Substitutions in a minibinder against ribosomal protein bS6

The binder covers the β-sheet face of small ribosomal subunit protein bS6 from Phycisphaerae, along with neighboring loops and part of a helix. This surface mixes aliphatic and aromatic side chains with charged ones.

Target sequence: MATPKRVYQYEAMFLLSQAVAADLGSAVEHIKEIIARGHGEIVALRKWDERRLAYEIAGQKRGIYILVYFKAPNTDLAHIERDCNLSEKIMRTLIVRADQYTPEEIASFDGRKELEVEIKLRGERAAQPATEGAAPAAAAAAPASEPAPQ

Starting binder, 93 residues: QGFNGKEVRADKGGGLSVDLLAAAVERLYGNRISDEDVEEIIFLAEHLPDKKAYELFIKDMEDKIKKNKDNPEVVKKLKKILKKAKELYKKAQ

The two are predicted to dock like this:
């Protein structure tokens, strides 16, 4: 029985461990690859937050949340889900249809530029601070809309 | 299988992550949280795996209500979710 093929808008939240987020760029590219293999077109992608988990997952107490809006054929969503479930980098995934948003609203949620800056800064901190030590005040204007409570 | 024909995919066969459900609530409660969004969150909450997950979600909802006390529209919607979560908790194994 063939389900009719239709392209829908989806909202996906990906939960990554803090350990995986040490190489955040690689983790983000991994997410993009999974979506691309399901013939998904990413419309918006951003880091949503970084916070303490409600309880440990695989020994990890903290996580980073990547929010993605994408278009994909509904018939390919099972492949995307399967790849997320098999991934060693993604702790948890939630994918829902994003029918409530216009394409313009979804595009306005994009934060890929801001995330690229954060990935670069994380790479610089992993390299010795003396080689790239920008003053924290110049680089650390954190736009955390809600403070991570600890 | 899904709220109002929407396709919902939760991860890894262990039921819905409480952390992702809490994030979903937080993402929705700007000025755009509707009664339909509340119903969607309640539907997702039915997929929490056990009483412990419900306890954690309830605590998260209580904390969110405190944080949003200056926005009565948001608080009203969060309290509706909280009331239902407590009902689901009583039924959970």
């Amino acid at each position: 029985m063939a389900t009719p093929k239709r392209v829908y808008q989806y909202e996906a939240m990906f939960l990554l461990s803090q350990a995986v987020a040490a190489d955040l760029g690689s983790a983000v590219e991994h997410i993009k690859e999974i979506i691309a293999r399901g013939h998904g077109e990413i419309v918006a992608l951003r880091k949503w937050d970084e916070r303490r988990l409600a309880y440990e997952i695989a020994g990890q107490k903290r996580g980073i949340y990547i929010l993605v809006y994408f278009k994909a054929p509904n018939t390919d969503l099972a492949h995307i889900e399967r790849d997320c479930n098999l991934s060693e980098k993604i702790m948890r995934t939630l994918i829902v249809r994003a029918d409530q948003y216009t394409p313009e609203e979804i595009a306005s949620f994009d934060g890929r530029k801001e995330l690229e800056v954060e990935i670069k800064l994380r790479g610089e901190r992993a390299a010795q601070p003396a080689t790239e030590g920008a003053a924290p005040a110049a680089a650390a204007a954190a736009p955390a809309s809600e403070p991570a409570p600890q | 299988q899904g709220f109002n024909g929407k396709e919902v995919r939760a991860d890894k066969g262990g039921g819905l992550s409480v952390d992702l459900l809490a994030a979903a609530v937080e993402r929705l409660y700007g000025n755009r949280i509707s009664d339909e969004d509340v119903e969607e969150i309640i539907f997702l909450a039915e997929h929490l795996p056990d009483k412990k997950a419900y306890e954690l979600f309830i605590k998260d909802m209580e904390d969110k209500i405190k944080k949003n006390k200056d926005n009565p529209e948001v608080v009203k919607k969060l309290k509706k979710i909280l009331k239902k979560a407590k009902e689901l908790y009583k039924k959970a194994q």

All structures and binding effects here are computed rather than measured. Each variant is built on and compared with the reference, the best design up to that point.

Variant 1. D11A replaces an aspartate in the binder's first strand that rests against target R92 and hydrogen-bonds to the backbone of target T93. Predicted affinity stays about level with the reference, so D11 remains. The alanine contacts target C84 and N85 and bonds to T93 through its own backbone, which may compensate for the missing carboxylate.

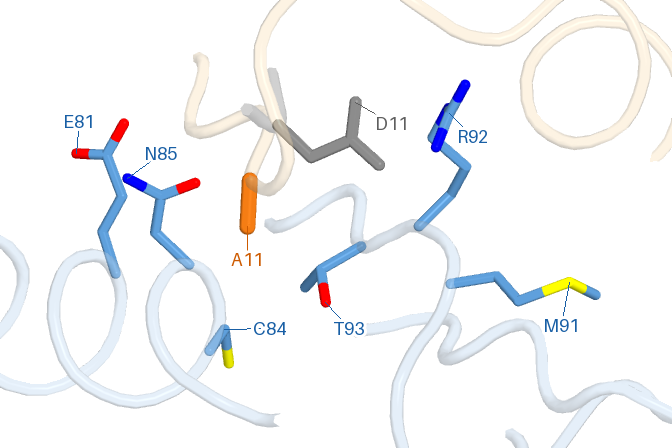
D11A near target C84, N85, R92 and T93, with the old side chain gray, the new one orange and target residues blue. In every panel, a dashed line is a polar contact in that particular model; the description keeps to bonds found in a majority of the models.

Variant 2. L16V shortens a binder loop residue lying against target L94. Once it is made, the modelled interaction is strengthened, and this variant becomes the reference. V16 has no consistent target contact, but binder G5, R9 and R27 gain contacts with target R97, I95 and M13, respectively. The smaller side chain may let other parts of the binder settle closer.

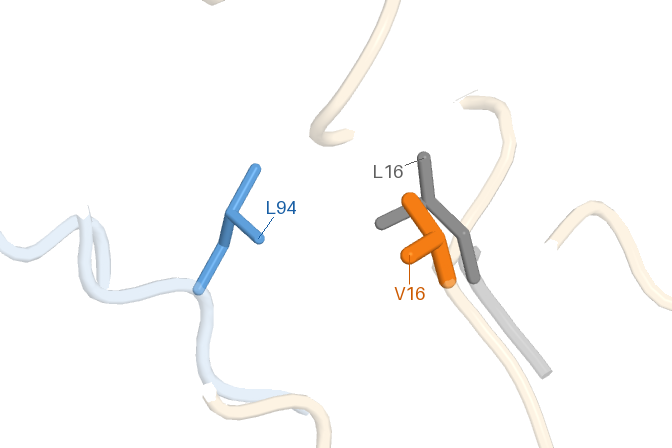
L16V beside target L94.

Variant 3. A23F enlarges a residue in the binder's first helix that nestles against target W48 and Y65. With it installed, the design is expected to be a far inferior binder, and A23 stays. The complex cannot be modelled with confidence, so new contacts are unknown. A phenyl ring probably crowds a site suited to a methyl group.

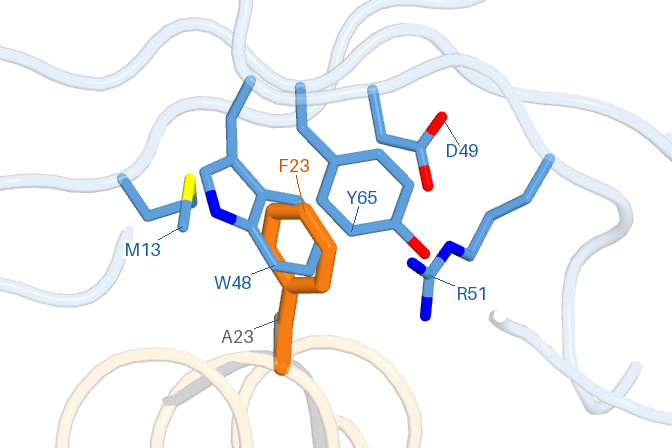
A23F, superposed on the earlier design's pose, with target M13, W48 and Y65.

Variant 4. L28R puts a positive charge at a first-helix position with no stable target contact. Bearing this substitution, the binder is predicted to bind more strongly, and R28 joins the reference. The arginine forms a salt bridge with target E11. The likely benefit is a second charged partner for that glutamate, alongside binder R27.

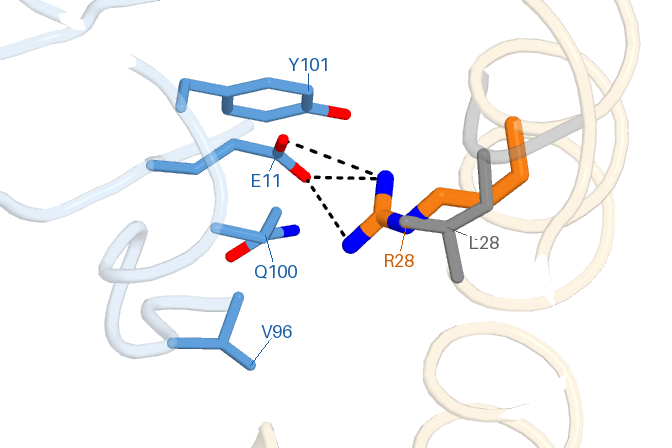
L28R with target E11, V96, Q100 and Y101.

Variant 5. R9A truncates a binder strand residue that contacts target E81 and I95, with a salt bridge to the former and a backbone hydrogen bond to the latter. As a result, computed affinity is neither clearly gained nor lost, and R9 is kept. The alanine only grazes target N85. The contacts do not explain why this loss costs so little.

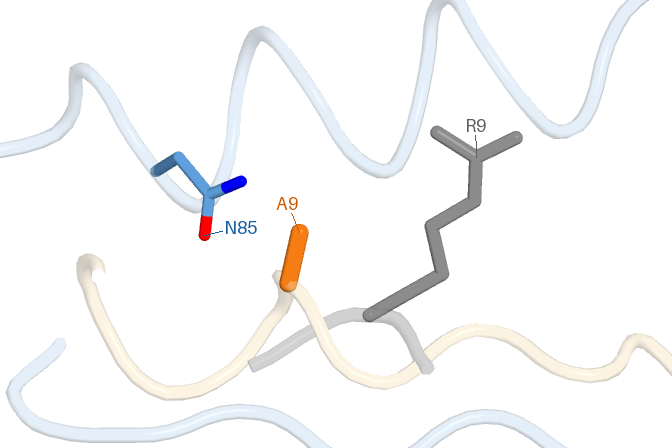
R9A near target N85, with the old binder superposed on the new pose.

Variant 6. N71D adds a negative charge at a binder loop position that does not engage the target. Predicted affinity is essentially retained, and the reference stands. The aspartate also finds no partner, consistent with a position outside the interface.

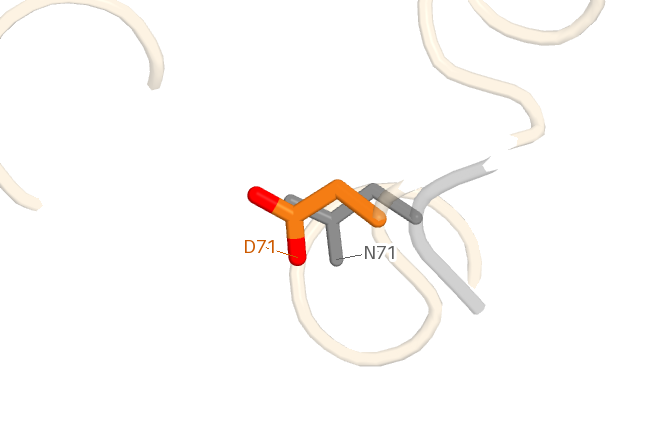
N71D, with no target residue near enough to draw.

Variant 7. E7N neutralizes a binder loop residue that has no persistent target contact. Once it is made, the modelled interaction is roughly preserved, so E7 stays. The asparagine brushes target I95 and V96, probably too lightly to matter.

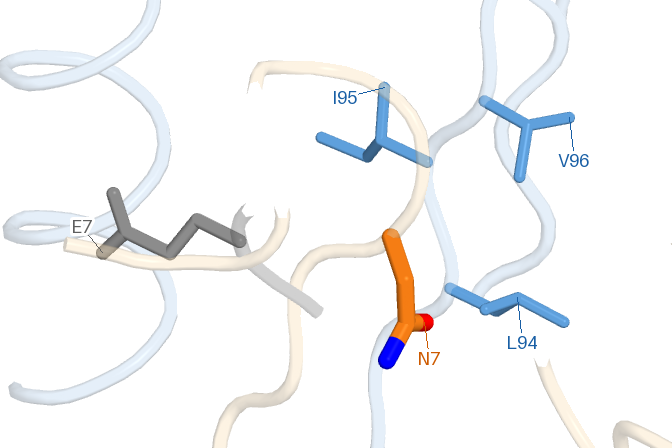
E7N near target L94, I95 and V96, with the old binder superposed on the new pose.

Variant 8. G5Y and N31M change two binder loop residues that lightly touch target R97 and F109, respectively. With both installed, the design is predicted to be a much poorer binder, and neither is kept. No reliable bound arrangement emerges. Losing glycine's flexibility or adding bulk could be responsible, but the two substitutions' effects cannot be separated.

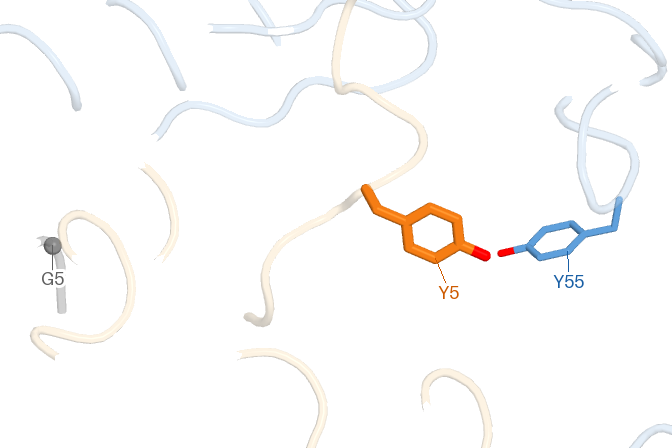
G5Y, superposed on the earlier design's pose, with target Y55.

Variant 9. E26D shortens a first-helix residue that leans on target W48 and forms a salt bridge with target R51. Bearing it, the binder is expected to bind with about unchanged strength, and E26 remains. Aspartate keeps both interactions, although binder L44 loses contact with target V96. Either acid appears long enough to reach R51.

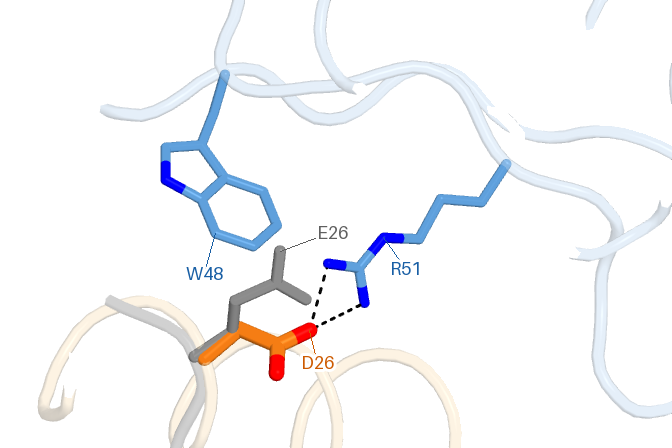
E26D with target W48 and R51.

Variant 10. A23F is combined with N31Q, changing the helix alanine against target W48 and Y65 and the loop asparagine that skims target F109. As a result, predicted affinity falls, and the pair is dropped. F23 contacts target M13, W48 and Y65, and Q31 rests on F109, but binder E26 loses target W48 and binder R27 loses target M13. Together with variant 3, this suggests that the ring disturbs its neighbors even when accommodated. The milder loss cannot be assigned to N31Q, because the reference now also carries R28.

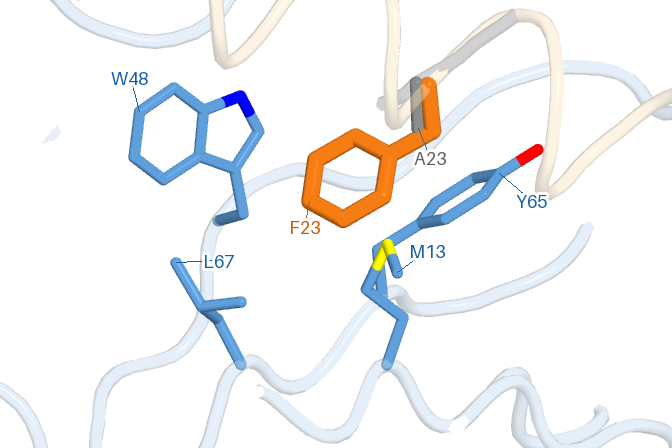
A23F among target M13, W48, Y65 and L67.

Variant 11. L20W enlarges a first-helix leucine surrounded by target M13, Y65, R92, T93 and L94. Predicted affinity is greatly diminished versus the reference, so L20 stays. The binder's placement is too uncertain to assign contacts. The rigid indole is probably too large for a pocket that accepts leucine.

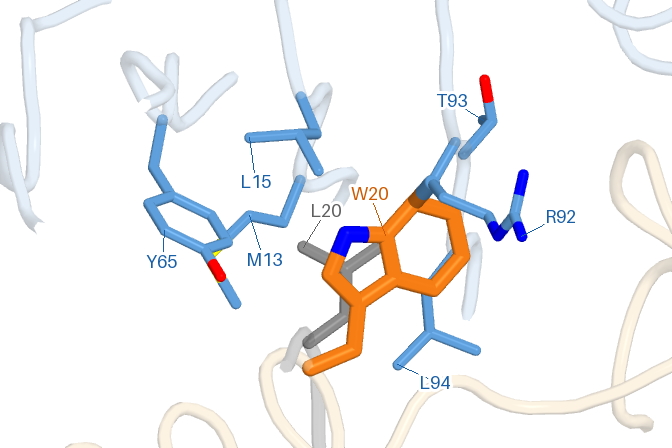
L20W, superposed on the earlier design's pose, with target M13, L15, Y65, R92, T93 and L94.

Variant 12. A22I changes a first-helix residue without regular target contact, and D37Q a second-helix residue that just reaches target Q100. Once both are made, the computed interaction is strengthened, and both enter the reference. I22 lightly touches target R51 and A54, as Q37 does target Y101. Elsewhere, binder D19 gains a hydrogen bond to the target Y55 backbone, binder D50 meets that tyrosine, and binder L20 reaches target L15, while binder R27 loses target M13. The gain may come from this resettling, and neither substitution can be credited alone.

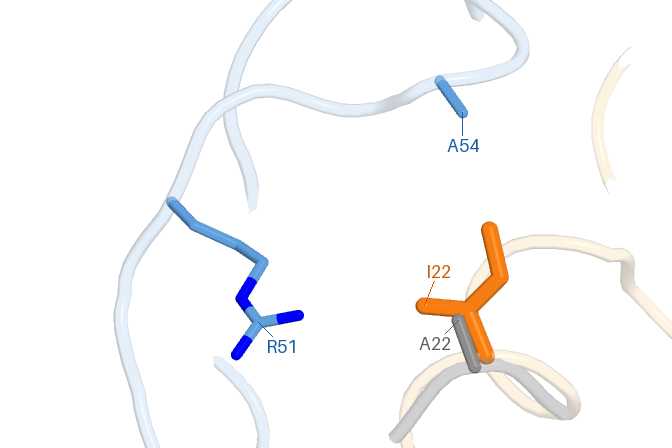
A22I near target R51 and A54.

Variant 13. V18L lengthens a first-helix residue that sits against target Y55. Bearing it, the binder is predicted to bind about as strongly, and V18 is retained. Leucine contacts target A54 as well as Y55, binder K6 pairs with target D99, and binder R9 reaches target L77. These additions bring no clear advantage, suggesting that valine already suffices.

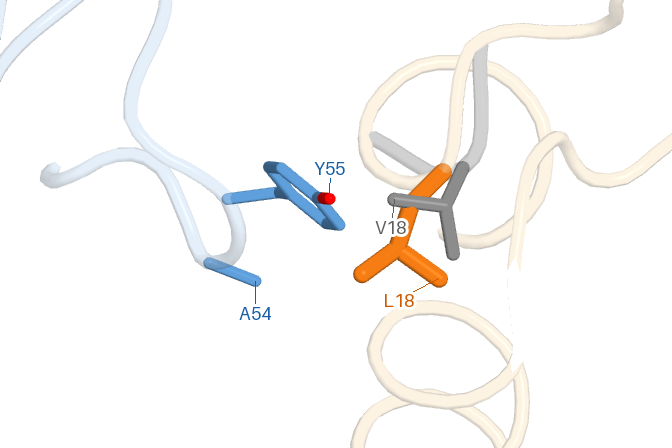
V18L with target A54 and Y55.

Variant 14. D11A is made on the current reference, where the strand aspartate lies against target R92 and forms a salt bridge with it. As a result, predicted affinity is gained, and A11 is carried forward. The alanine contacts target C84 and makes a backbone hydrogen bond with target T93. Binder K6 and E7 gain salt bridges to target D99 and R97, and E7 meets target Y10, while binder L20 loses target L15. Alanine may help here by restoring a link to T93, whereas in variant 1 the aspartate already supplied one.

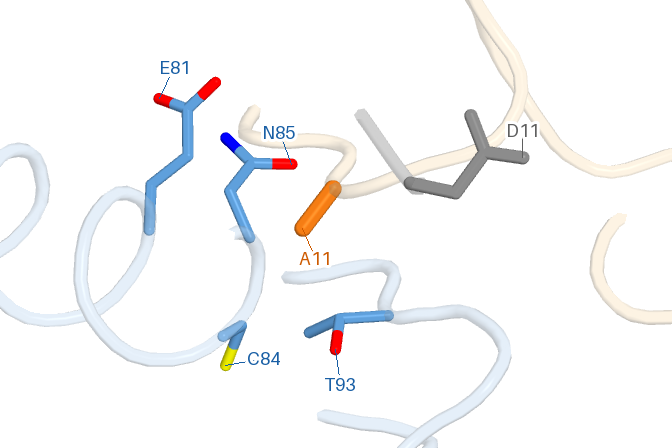
D11A with target E81, C84, N85 and T93, the old binder superposed on the new pose.

Variant 15. A10H alters a binder strand residue in glancing contact with target E81, T93 and L94, and Y29F a loop residue with no lasting target contact. With both installed, the design is expected to be a roughly equivalent binder, and neither is adopted. H10 keeps the same faint contacts, F29 gains none, and binder A11 adds target N85. Both side chains seem peripheral to the interface.

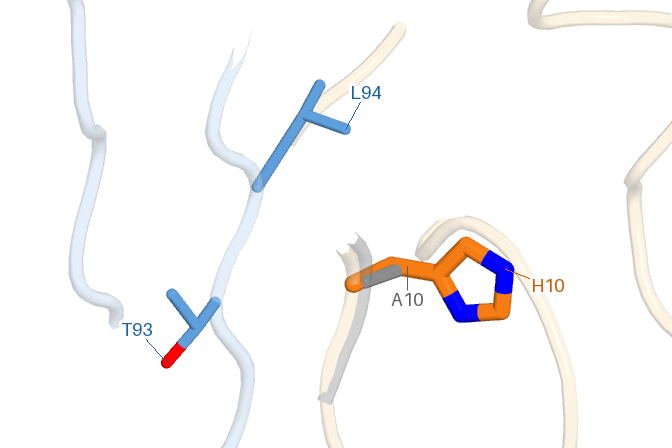
A10H near target T93 and L94.

The best design is variant 14, carrying D11A, L16V, A22I, L28R and D37Q. It is predicted to bind far better than the start, and its interface is modelled with confidence.

Final sequence: QGFNGKEVRAAKGGGVSVDLLIAAVERRYGNRISDEQVEEIIFLAEHLPDKKAYELFIKDMEDKIKKNKDNPEVVKKLKKILKKAKELYKKAQ

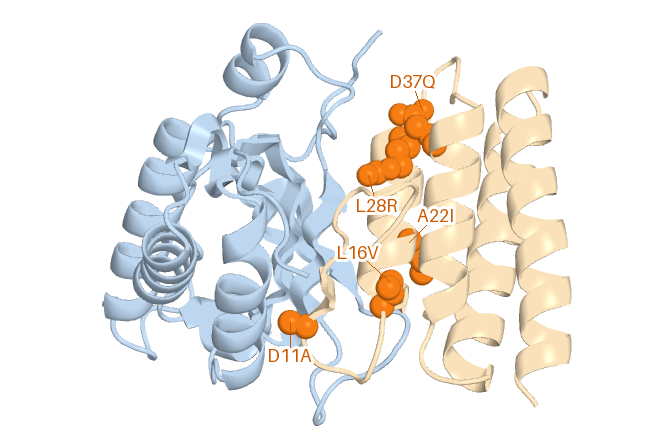
The final complex, with the target pale blue, the binder pale orange and side chains that differ from the start as orange spheres.

The predictions favor a binder helix with closely fitting nonpolar side chains against the target's sheet: leucine at position 20 among target M13, Y65 and L94, and alanine at 23 against target W48 and Y65. Large aromatics at either position are best avoided, as is the G5Y and N31M pair.

Around this center, the predictions favor complementary polar groups. Binder arginines at 27 and 28 pair with target E11, either acid at 26 pairs with target R51, and binder D19 bonds to the backbone of target A54 and Y55. Valine or leucine at binder position 18 covers Y55.

Along the target strand bearing T93 and I95, binder positions 9 and 11 make backbone hydrogen bonds, although the arginine at 9 appears dispensable. Valine is favored over leucine at binder position 16, and I22 and Q37 are supported only as a pair. Alanine at 11 is favored in the later design but neutral in the starting one, so its predicted value depends on the rest of the binder.